# Nanobody variants against glycine cleavage system H protein

The nanobody covered a mixed surface of a eukaryotic glycine cleavage system H protein, made up of loops bearing charged residues, stretches of strand and a few helical positions.

Target sequence: MRRALFCPAATVAATIRFYTTRFFTDSHEWVEHGDGIATIGITAHAQENLGDVVYVALPNVGDKITERDMLGEVESVKATSNVYCPVTGVVHAVNEKVKDEPSLINRSAEADGWLVKVKCDEIPKGLMTADEYNKFIE

Starting nanobody: EVKLVESGGGLVQPGGSLRLSCAASGFTFSPPWMGWYRQTPGKQRDLVADINSGGNPRYGDSVKGRFTISRDNTKNTVYLQMNSLKPEDTAVYYCAAVYYDGPITEYWGQGTQVTVSS

Structure prediction before any mutation:
């Protein structure tokens, strides 16, 4: 499944497409906010350093989550890593595909390997742009 | 070895002030954020304040306006200025840091007692 730059033409033709901007955290989460929903995952950098992902722990739909609280865990063959929420809101959806097939995170961390969608009004200030994040991880 | 060392706790009268410090060592890079949690007996740890590497703070509702968190990245030290202290601020205060060394991991200090009593 493709994201953002490769939205299916039929879907775009059926709805007004909202432009979304992706932001990044110091703890290597990405967030993309549009239409009152924040989509959250770990960066390609984070998954590469973790190695082969074998398990994820995600919250329940309806859970209230506050910015910087632990959202879940990603477990690789080498280690378990905490995932922190970049926004405050209510869990709207969890990616059942990554729960069933955790290696999707390795193949598509920043697209199909998203973890959680959170209903929230705004993204907090101080998150990094892609350019800032790329300099941060150099 | 990562180590967090709290200082500045003690006994103070209501309306008084204290300043907590937490020195972090053993980190190769500055932690994404550092902060303070507190715990009273029989309760879960509550967020007091945290601050990311860029200096952006977050406060718990019960301390907003009374407490100020700040951070010195060159010393990997976080400070909590606590003003207008109340008896309900009595707790063990724990320094915490979130750090990336491959996995993202939480680190905790041993805690420092703050007691607000007349």
């Amino acid at each position: 499944m493709r994201r953002a730059l490769f939205c299916p033409a039929a879907t775009v033709a059926a709805t007004i497409r909202f432009y979304t901007t992706r932001f990044f955290t110091d703890s290597h989460e990405w967030v993309e906010h549009g239409d009152g929903i924040a989509t959250i995952g770990i960066t390609a950098h984070a998954q590469e350093n973790l190695g082969d992902v074998v398990y994820v722990a995600l919250p329940n739909v309806g859970d209230k989550i506050t910015e910087r609280d632990m959202l879940g865990e990603v477990e690789s063959v080498k280690a378990t890593s905490n995932v922190y929420c970049p926004v405050t809101g209510v869990v709207h959806a969890v990616n059942e595909k990554v729960k069933d097939e955790p290696s999707l995170i390795n193949r598509s961390a920043e697209a199909d390997g998203w973890l959680v969608k959170v209903k929230c009004d705004e993204i907090p200030k101080g998150l990094m742009t892609a350019d800032e994040y790329n300099k941060f991880i150099e | 070895e990562v180590k967090l060392v709290e200082s500045g706790g003690g006994l103070v009268q209501p309306g008084g002030s204290l300043r907590l410090s937490c020195a972090a060592s053993g980190f190769t890079f500055s932690p994404p954020w550092m902060g303070w949690y507190r715990q009273t007996p029989g309760k879960q740890r509550d967020l007091v304040a945290d601050i990311n590497s860029g200096g952006n703070p977050r406060y718990g509702d019960s301390v907003k306006g009374r407490f100020t968190i700040s951070r010195d990245n060159t010393k990997n030290t976080v400070y909590l200025q606590m003003n207008s202290l109340k008896p309900e601020d009595t707790a063990v205060y724990y320094c915490a840091a979130v750090y990336y060394d491959g996995p993202i991991t939480e680190y905790w200090g041993q805690g420092t007692q703050v007691t607000v009593s007349s």

All structures and binding outcomes here were predicted by computation, and none was measured. Residues are numbered sequentially along each chain, without an antibody scheme.

At the start, binder CDR1 lay against target D26, S27, R68 and Y84. CDR2 met target D26 and the E67 to D69 loop, while CDR3 covered target H28, N49 and the stretch from A79 to Y84. Each mutant was compared with the baseline, the best design up to that point.

## 1. N56W+P57D

With N56W+P57D, predicted association with the target deteriorated sharply. In CDR2, binder N56 had made a backbone hydrogen bond to target R68, which P57 only grazed. The mutant could not be placed reliably, and neither change could be blamed individually.

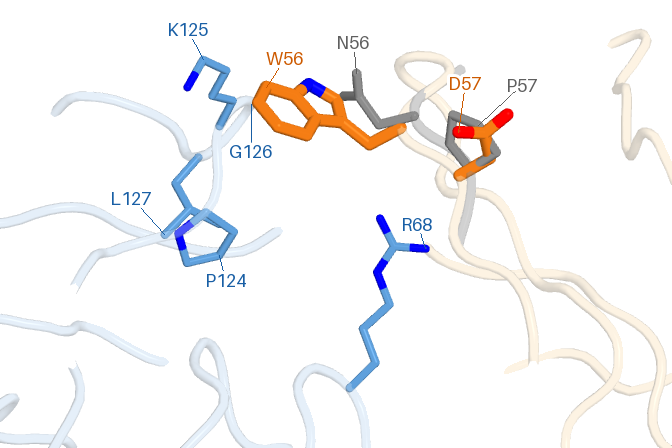
N56W+P57D is overlaid on the earlier pose near target R68 and K125, with old side chains gray, new ones orange and target residues blue. Dashes in these pictures mark polar contacts in a single prediction; the description keeps to bonds found in a majority of the models.

## 2. S53R

The S53R mutant was predicted to engage the target far less strongly than the baseline. Binder S53 had hydrogen-bonded to target D26, and no dependable pose emerged for its replacement. Arginine can pair with aspartate, but its much longer side chain may not have been accommodated in this particular background.

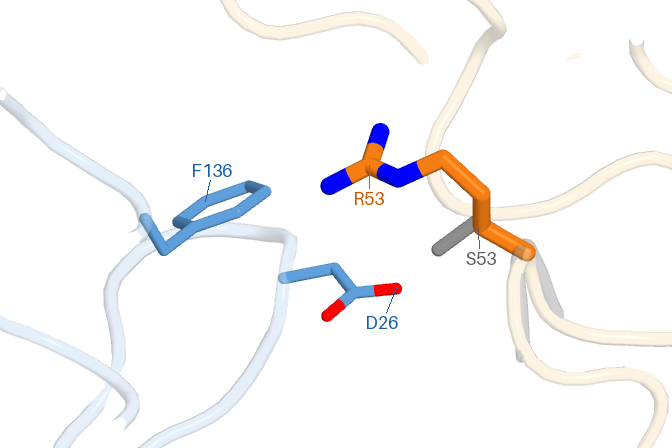
S53R is overlaid on the earlier pose beside target D26 and F136.

## 3. D50W+P103H

D50W+P103H made the nanobody a much weaker predicted binder. Binder D50 had formed a salt bridge with target R68, and P103 in CDR3 had rested against target A79 and S81. The mutant's placement was uncertain. Losing the charge pair or adding bulk at either site could have been responsible.

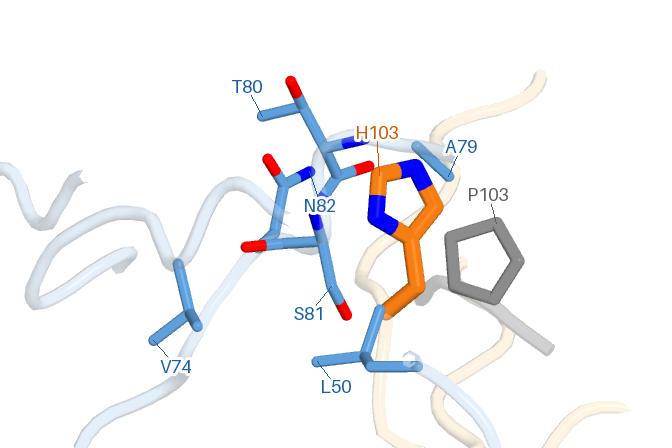
P103H is overlaid on the earlier pose near target A79, T80 and S81.

## 4. P32I

Predicted binding improved with P32I, which entered the baseline. Binder I32 in CDR1 lay against target D26 and S27, as proline had. Elsewhere, binder Y100 gained a hydrogen bond to target H45, while N52 and N56 lost contact with target R68 and S53 lost its bond to target D26. Isoleucine may have fitted better or freed the loop backbone, though these mixed shifts did not clearly explain the gain.

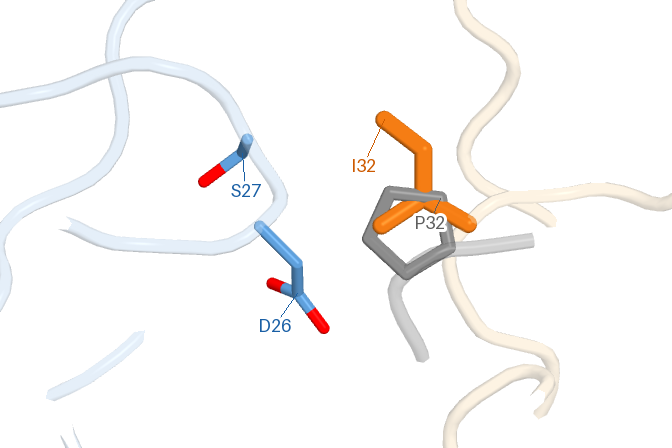
P32I is shown with target D26 and S27.

## 5. I32S+N52H

With I32S+N52H, modelled association fell steeply. Binder I32 had sat against target D26 and S27, while N52 only brushed D26. No trustworthy pose remained. Serine would offer less nonpolar surface, but the larger histidine could also have interfered.

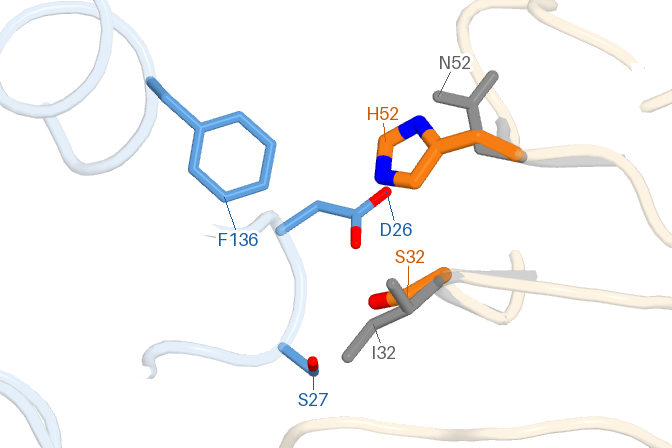
I32S+N52H is overlaid on the earlier pose near target D26, S27 and F136.

## 6. W33N+T105S

The W33N+T105S mutant was expected to engage the target much more weakly than the baseline. Binder W33 had spanned target D26, S27, R68 and Y84, whereas T105 only skimmed target T80 and N82. The new contacts were unresolved. Losing the broad aromatic surface seemed the likelier cause, although it was not tested alone.

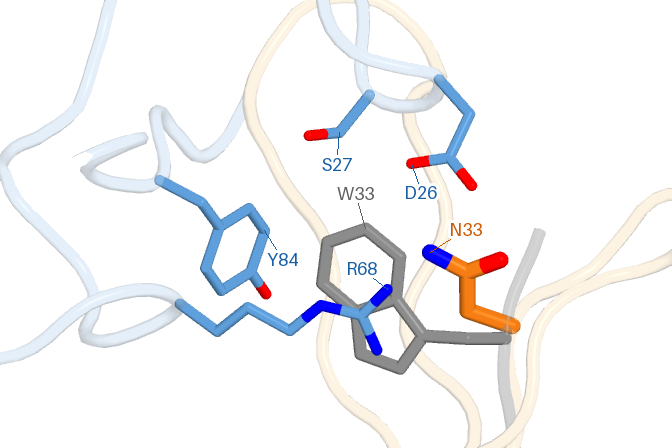
W33N is overlaid on the earlier pose among target D26, S27, R68 and Y84.

## 7. I32Q

I32Q rendered the nanobody far less potent in predicted binding. Binder Q32 still touched target D26 and hydrogen-bonded to its backbone, but isoleucine's contact with target S27 disappeared and the pose shifted. This suggested that nonpolar packing mattered more here than an added polar bond.

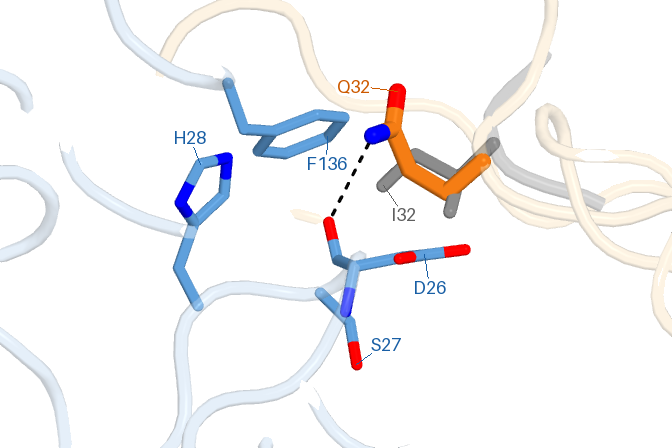
I32Q is shown with target D26, S27 and H28.

## 8. R58Y+I104L

Computed binding worsened greatly with R58Y+I104L. Binder R58 had lain against target R68 despite their like charges. Binder I104 had contacted target S27 and Y84, with backbone hydrogen bonds to S81 and N82. The mutant had no reliable pose. Leucine's different branching might have disturbed that backbone pairing, or tyrosine might have suited the charged loop poorly.

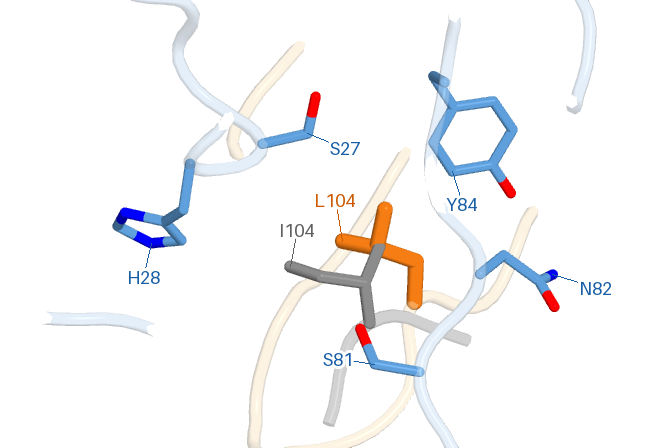
I104L is shown with target S27, S81, N82 and Y84.

## 9. T105Y+E106W

With T105Y+E106W, predicted association deteriorated severely. Binder E106 had leaned on target Y84 and hydrogen-bonded to it, while T105 was peripheral. No convincing complex emerged, possibly because the large aromatic side chains crowded CDR3 against the target strand.

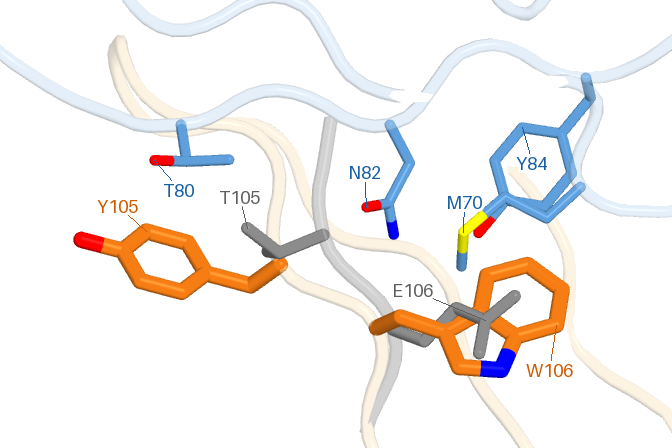
T105Y+E106W is overlaid on the earlier pose near target T80, N82 and Y84.

## 10. D50L+R58K

The D50L+R58K mutant was computed to engage the target far less strongly than the baseline. Both original binder residues had contacted target R68, D50 through a salt bridge. The new arrangement was uncertain. Leucine cannot balance arginine's charge, a plausible cause, although the lysine's effect was not separated.

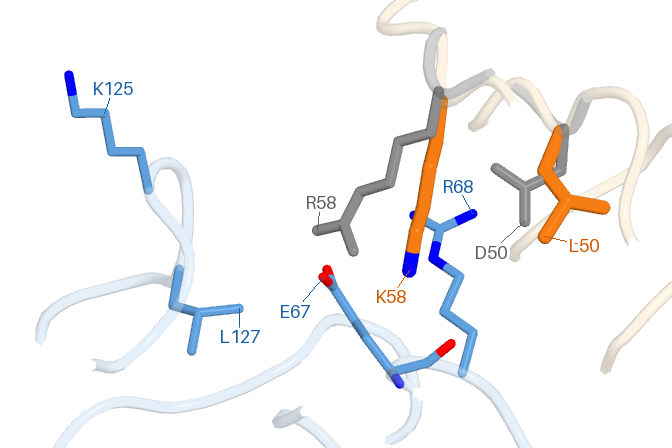
D50L+R58K is overlaid on the earlier pose beside target E67 and R68.

## 11. G102S+T105K

G102S+T105K left the nanobody much weaker in predicted binding. Binder G102 had only light contact with target N49, L50 and S81, as T105 had with target T80 and N82, and the mutant lacked a dependable pose. Such marginal contacts did not explain the loss, though CDR3 may have needed glycine's backbone freedom.

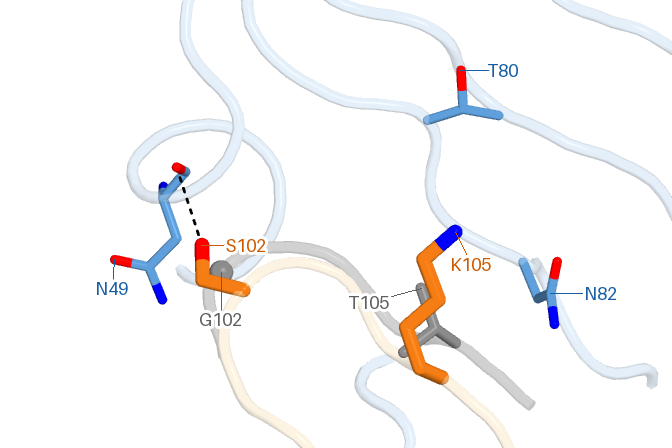
G102S+T105K is shown with target N49, T80 and N82.

## 12. N56R+Y100D

Modelled binding improved with N56R+Y100D, and both changes joined P32I in the baseline. Binder position 56 went from no persistent contact to a glancing one with target G126. Binder Y100 had rested on target H28 and hydrogen-bonded to H45 and N49, whereas D100 hydrogen-bonded to H28 itself. Binder E106 also stopped packing against target Y84. A short carboxylate may suit that histidine, but neither change could be credited alone.

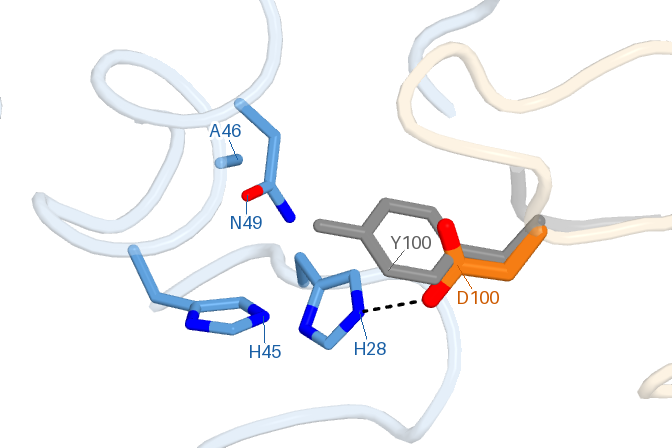
Y100D is shown with target H28, H45 and N49.

## 13. D100E

With D100E, predicted association weakened. Binder E100 kept the hydrogen bond to target H28 and added packing against it, and E106 regained its packing against target Y84. The contacts therefore did not account for the decline. Glutamate's extra length and flexibility may have made the same bond less favorable.

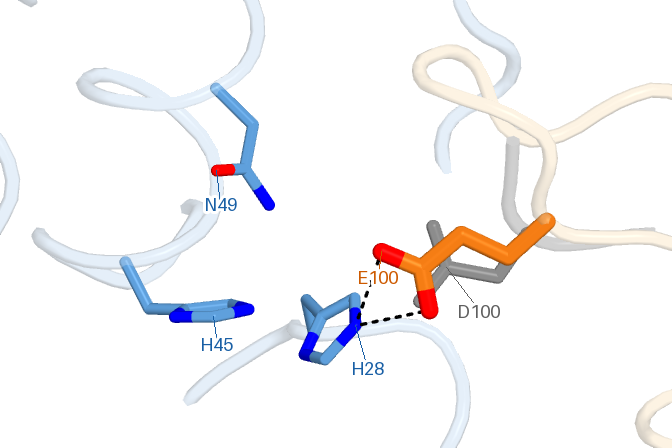
D100E is shown with target H28, H45 and N49.

## 14. D50E+R58Q

The D50E+R58Q mutant was predicted to engage the target less strongly than the baseline. Binder E50 preserved the salt bridge and packing with target R68. Binder R58 had lain along target E67 and R68 and hydrogen-bonded to the E67 backbone, whereas Q58 scarcely reached E67. That pointed toward position 58, without excluding a cost from the longer acid.

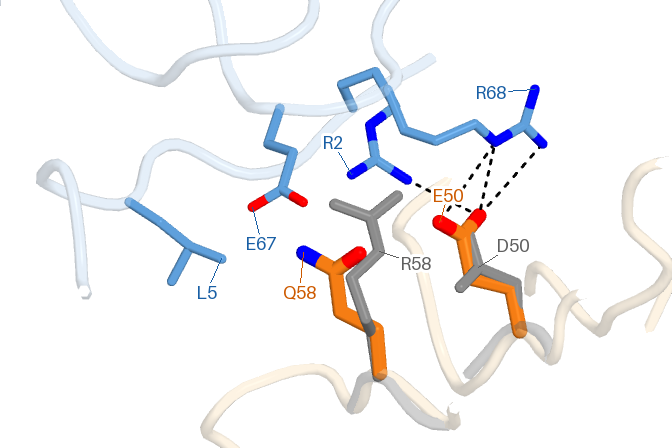
D50E+R58Q is shown near target E67 and R68, with the old binder overlaid on the new pose.

## 15. W33Y+S53R

W33Y+S53R made the nanobody a stronger predicted binder, and both changes were kept. Binder Y33 retained tryptophan's contacts with target R68 and Y84 but not S27. Binder R53 formed a salt bridge with target D26, where S53 no longer had a stable contact.

Binder N52 and R56 picked up contacts with target R68, the latter bringing like charges together. Meanwhile, binder D50 lost its packing against R68, the charge of R58 moved away from it, and E106 lost its hydrogen bond to target Y84.

S53R alone had been strongly unfavorable in mutant 2. The smaller tyrosine may have made room for arginine, or the changes adopted in between may have repositioned the loops.

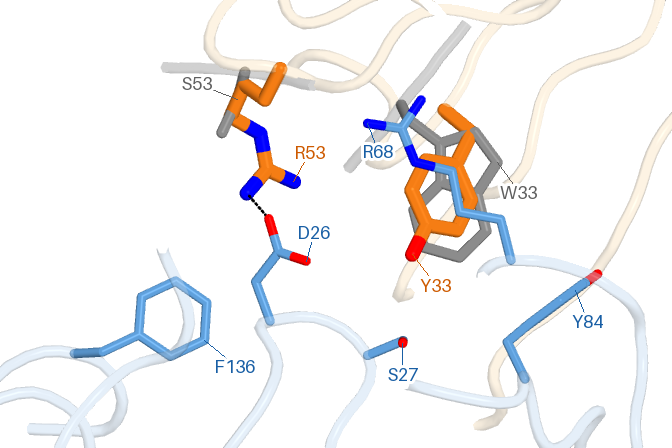
W33Y+S53R is shown with target D26, S27, R68 and Y84.

## 16. R53K+D100K

Predicted binding worsened sharply with R53K+D100K. Binder K53 hardly reached target D26, losing the salt bridge, and K100 lay against target H28 without aspartate's hydrogen bond. Binder N52 lost contact with target R68, the charge of binder R58 approached it again, and binder E106 regained its bond to target Y84. Either lost polar interaction could have contributed to the drop.

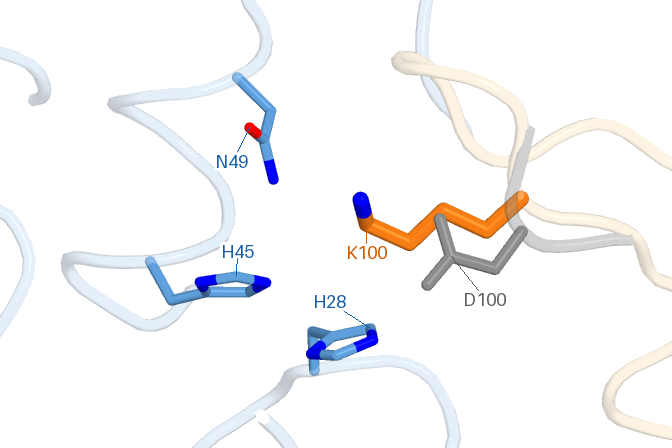
D100K is shown with target H28, H45 and N49.

## The resulting design and the target's preferences

The best design was mutant 15, carrying P32I+W33Y+S53R+N56R+Y100D. Its predicted binding was far better than the start's, and its interface was modelled with confidence.

Final nanobody: EVKLVESGGGLVQPGGSLRLSCAASGFTFSPIYMGWYRQTPGKQRDLVADINRGGRPRYGDSVKGRFTISRDNTKNTVYLQMNSLKPEDTAVYYCAAVYDDGPITEYWGQGTQVTVSS

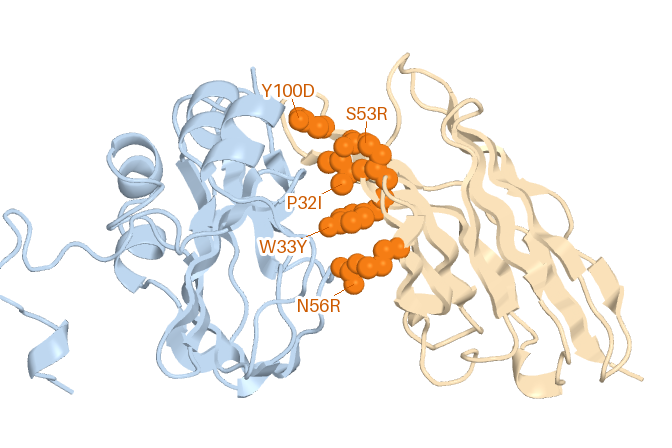
The whole final complex is shown with the target pale blue, the binder pale orange and side chains differing from the start as orange spheres.

In CDR1, the predictions favored nonpolar isoleucine at binder position 32 against target D26 and S27, and an aromatic residue at 33 against target R68 and Y84.

In CDR2, they favored complementary charges. In the final model, binder D50, R53, R56 and R58 formed salt bridges with target R68, D26, E67 and D69, respectively. Arginine at 53 was favored only in the company of other changes.

In CDR3, they favored aspartate over glutamate at binder position 100, facing target H28. Binder V98, P103 and I104 covered the target's A79 to Y84 stretch, with I104 supplying backbone hydrogen bonds.

The predictions argued against polar residues at binder position 32. With less certainty, because the changes came in pairs, they also disfavored removing the ring at 33, the acid at 50 or the arginine at 58, placing lysines at 53 and 100, and altering positions 102 to 106.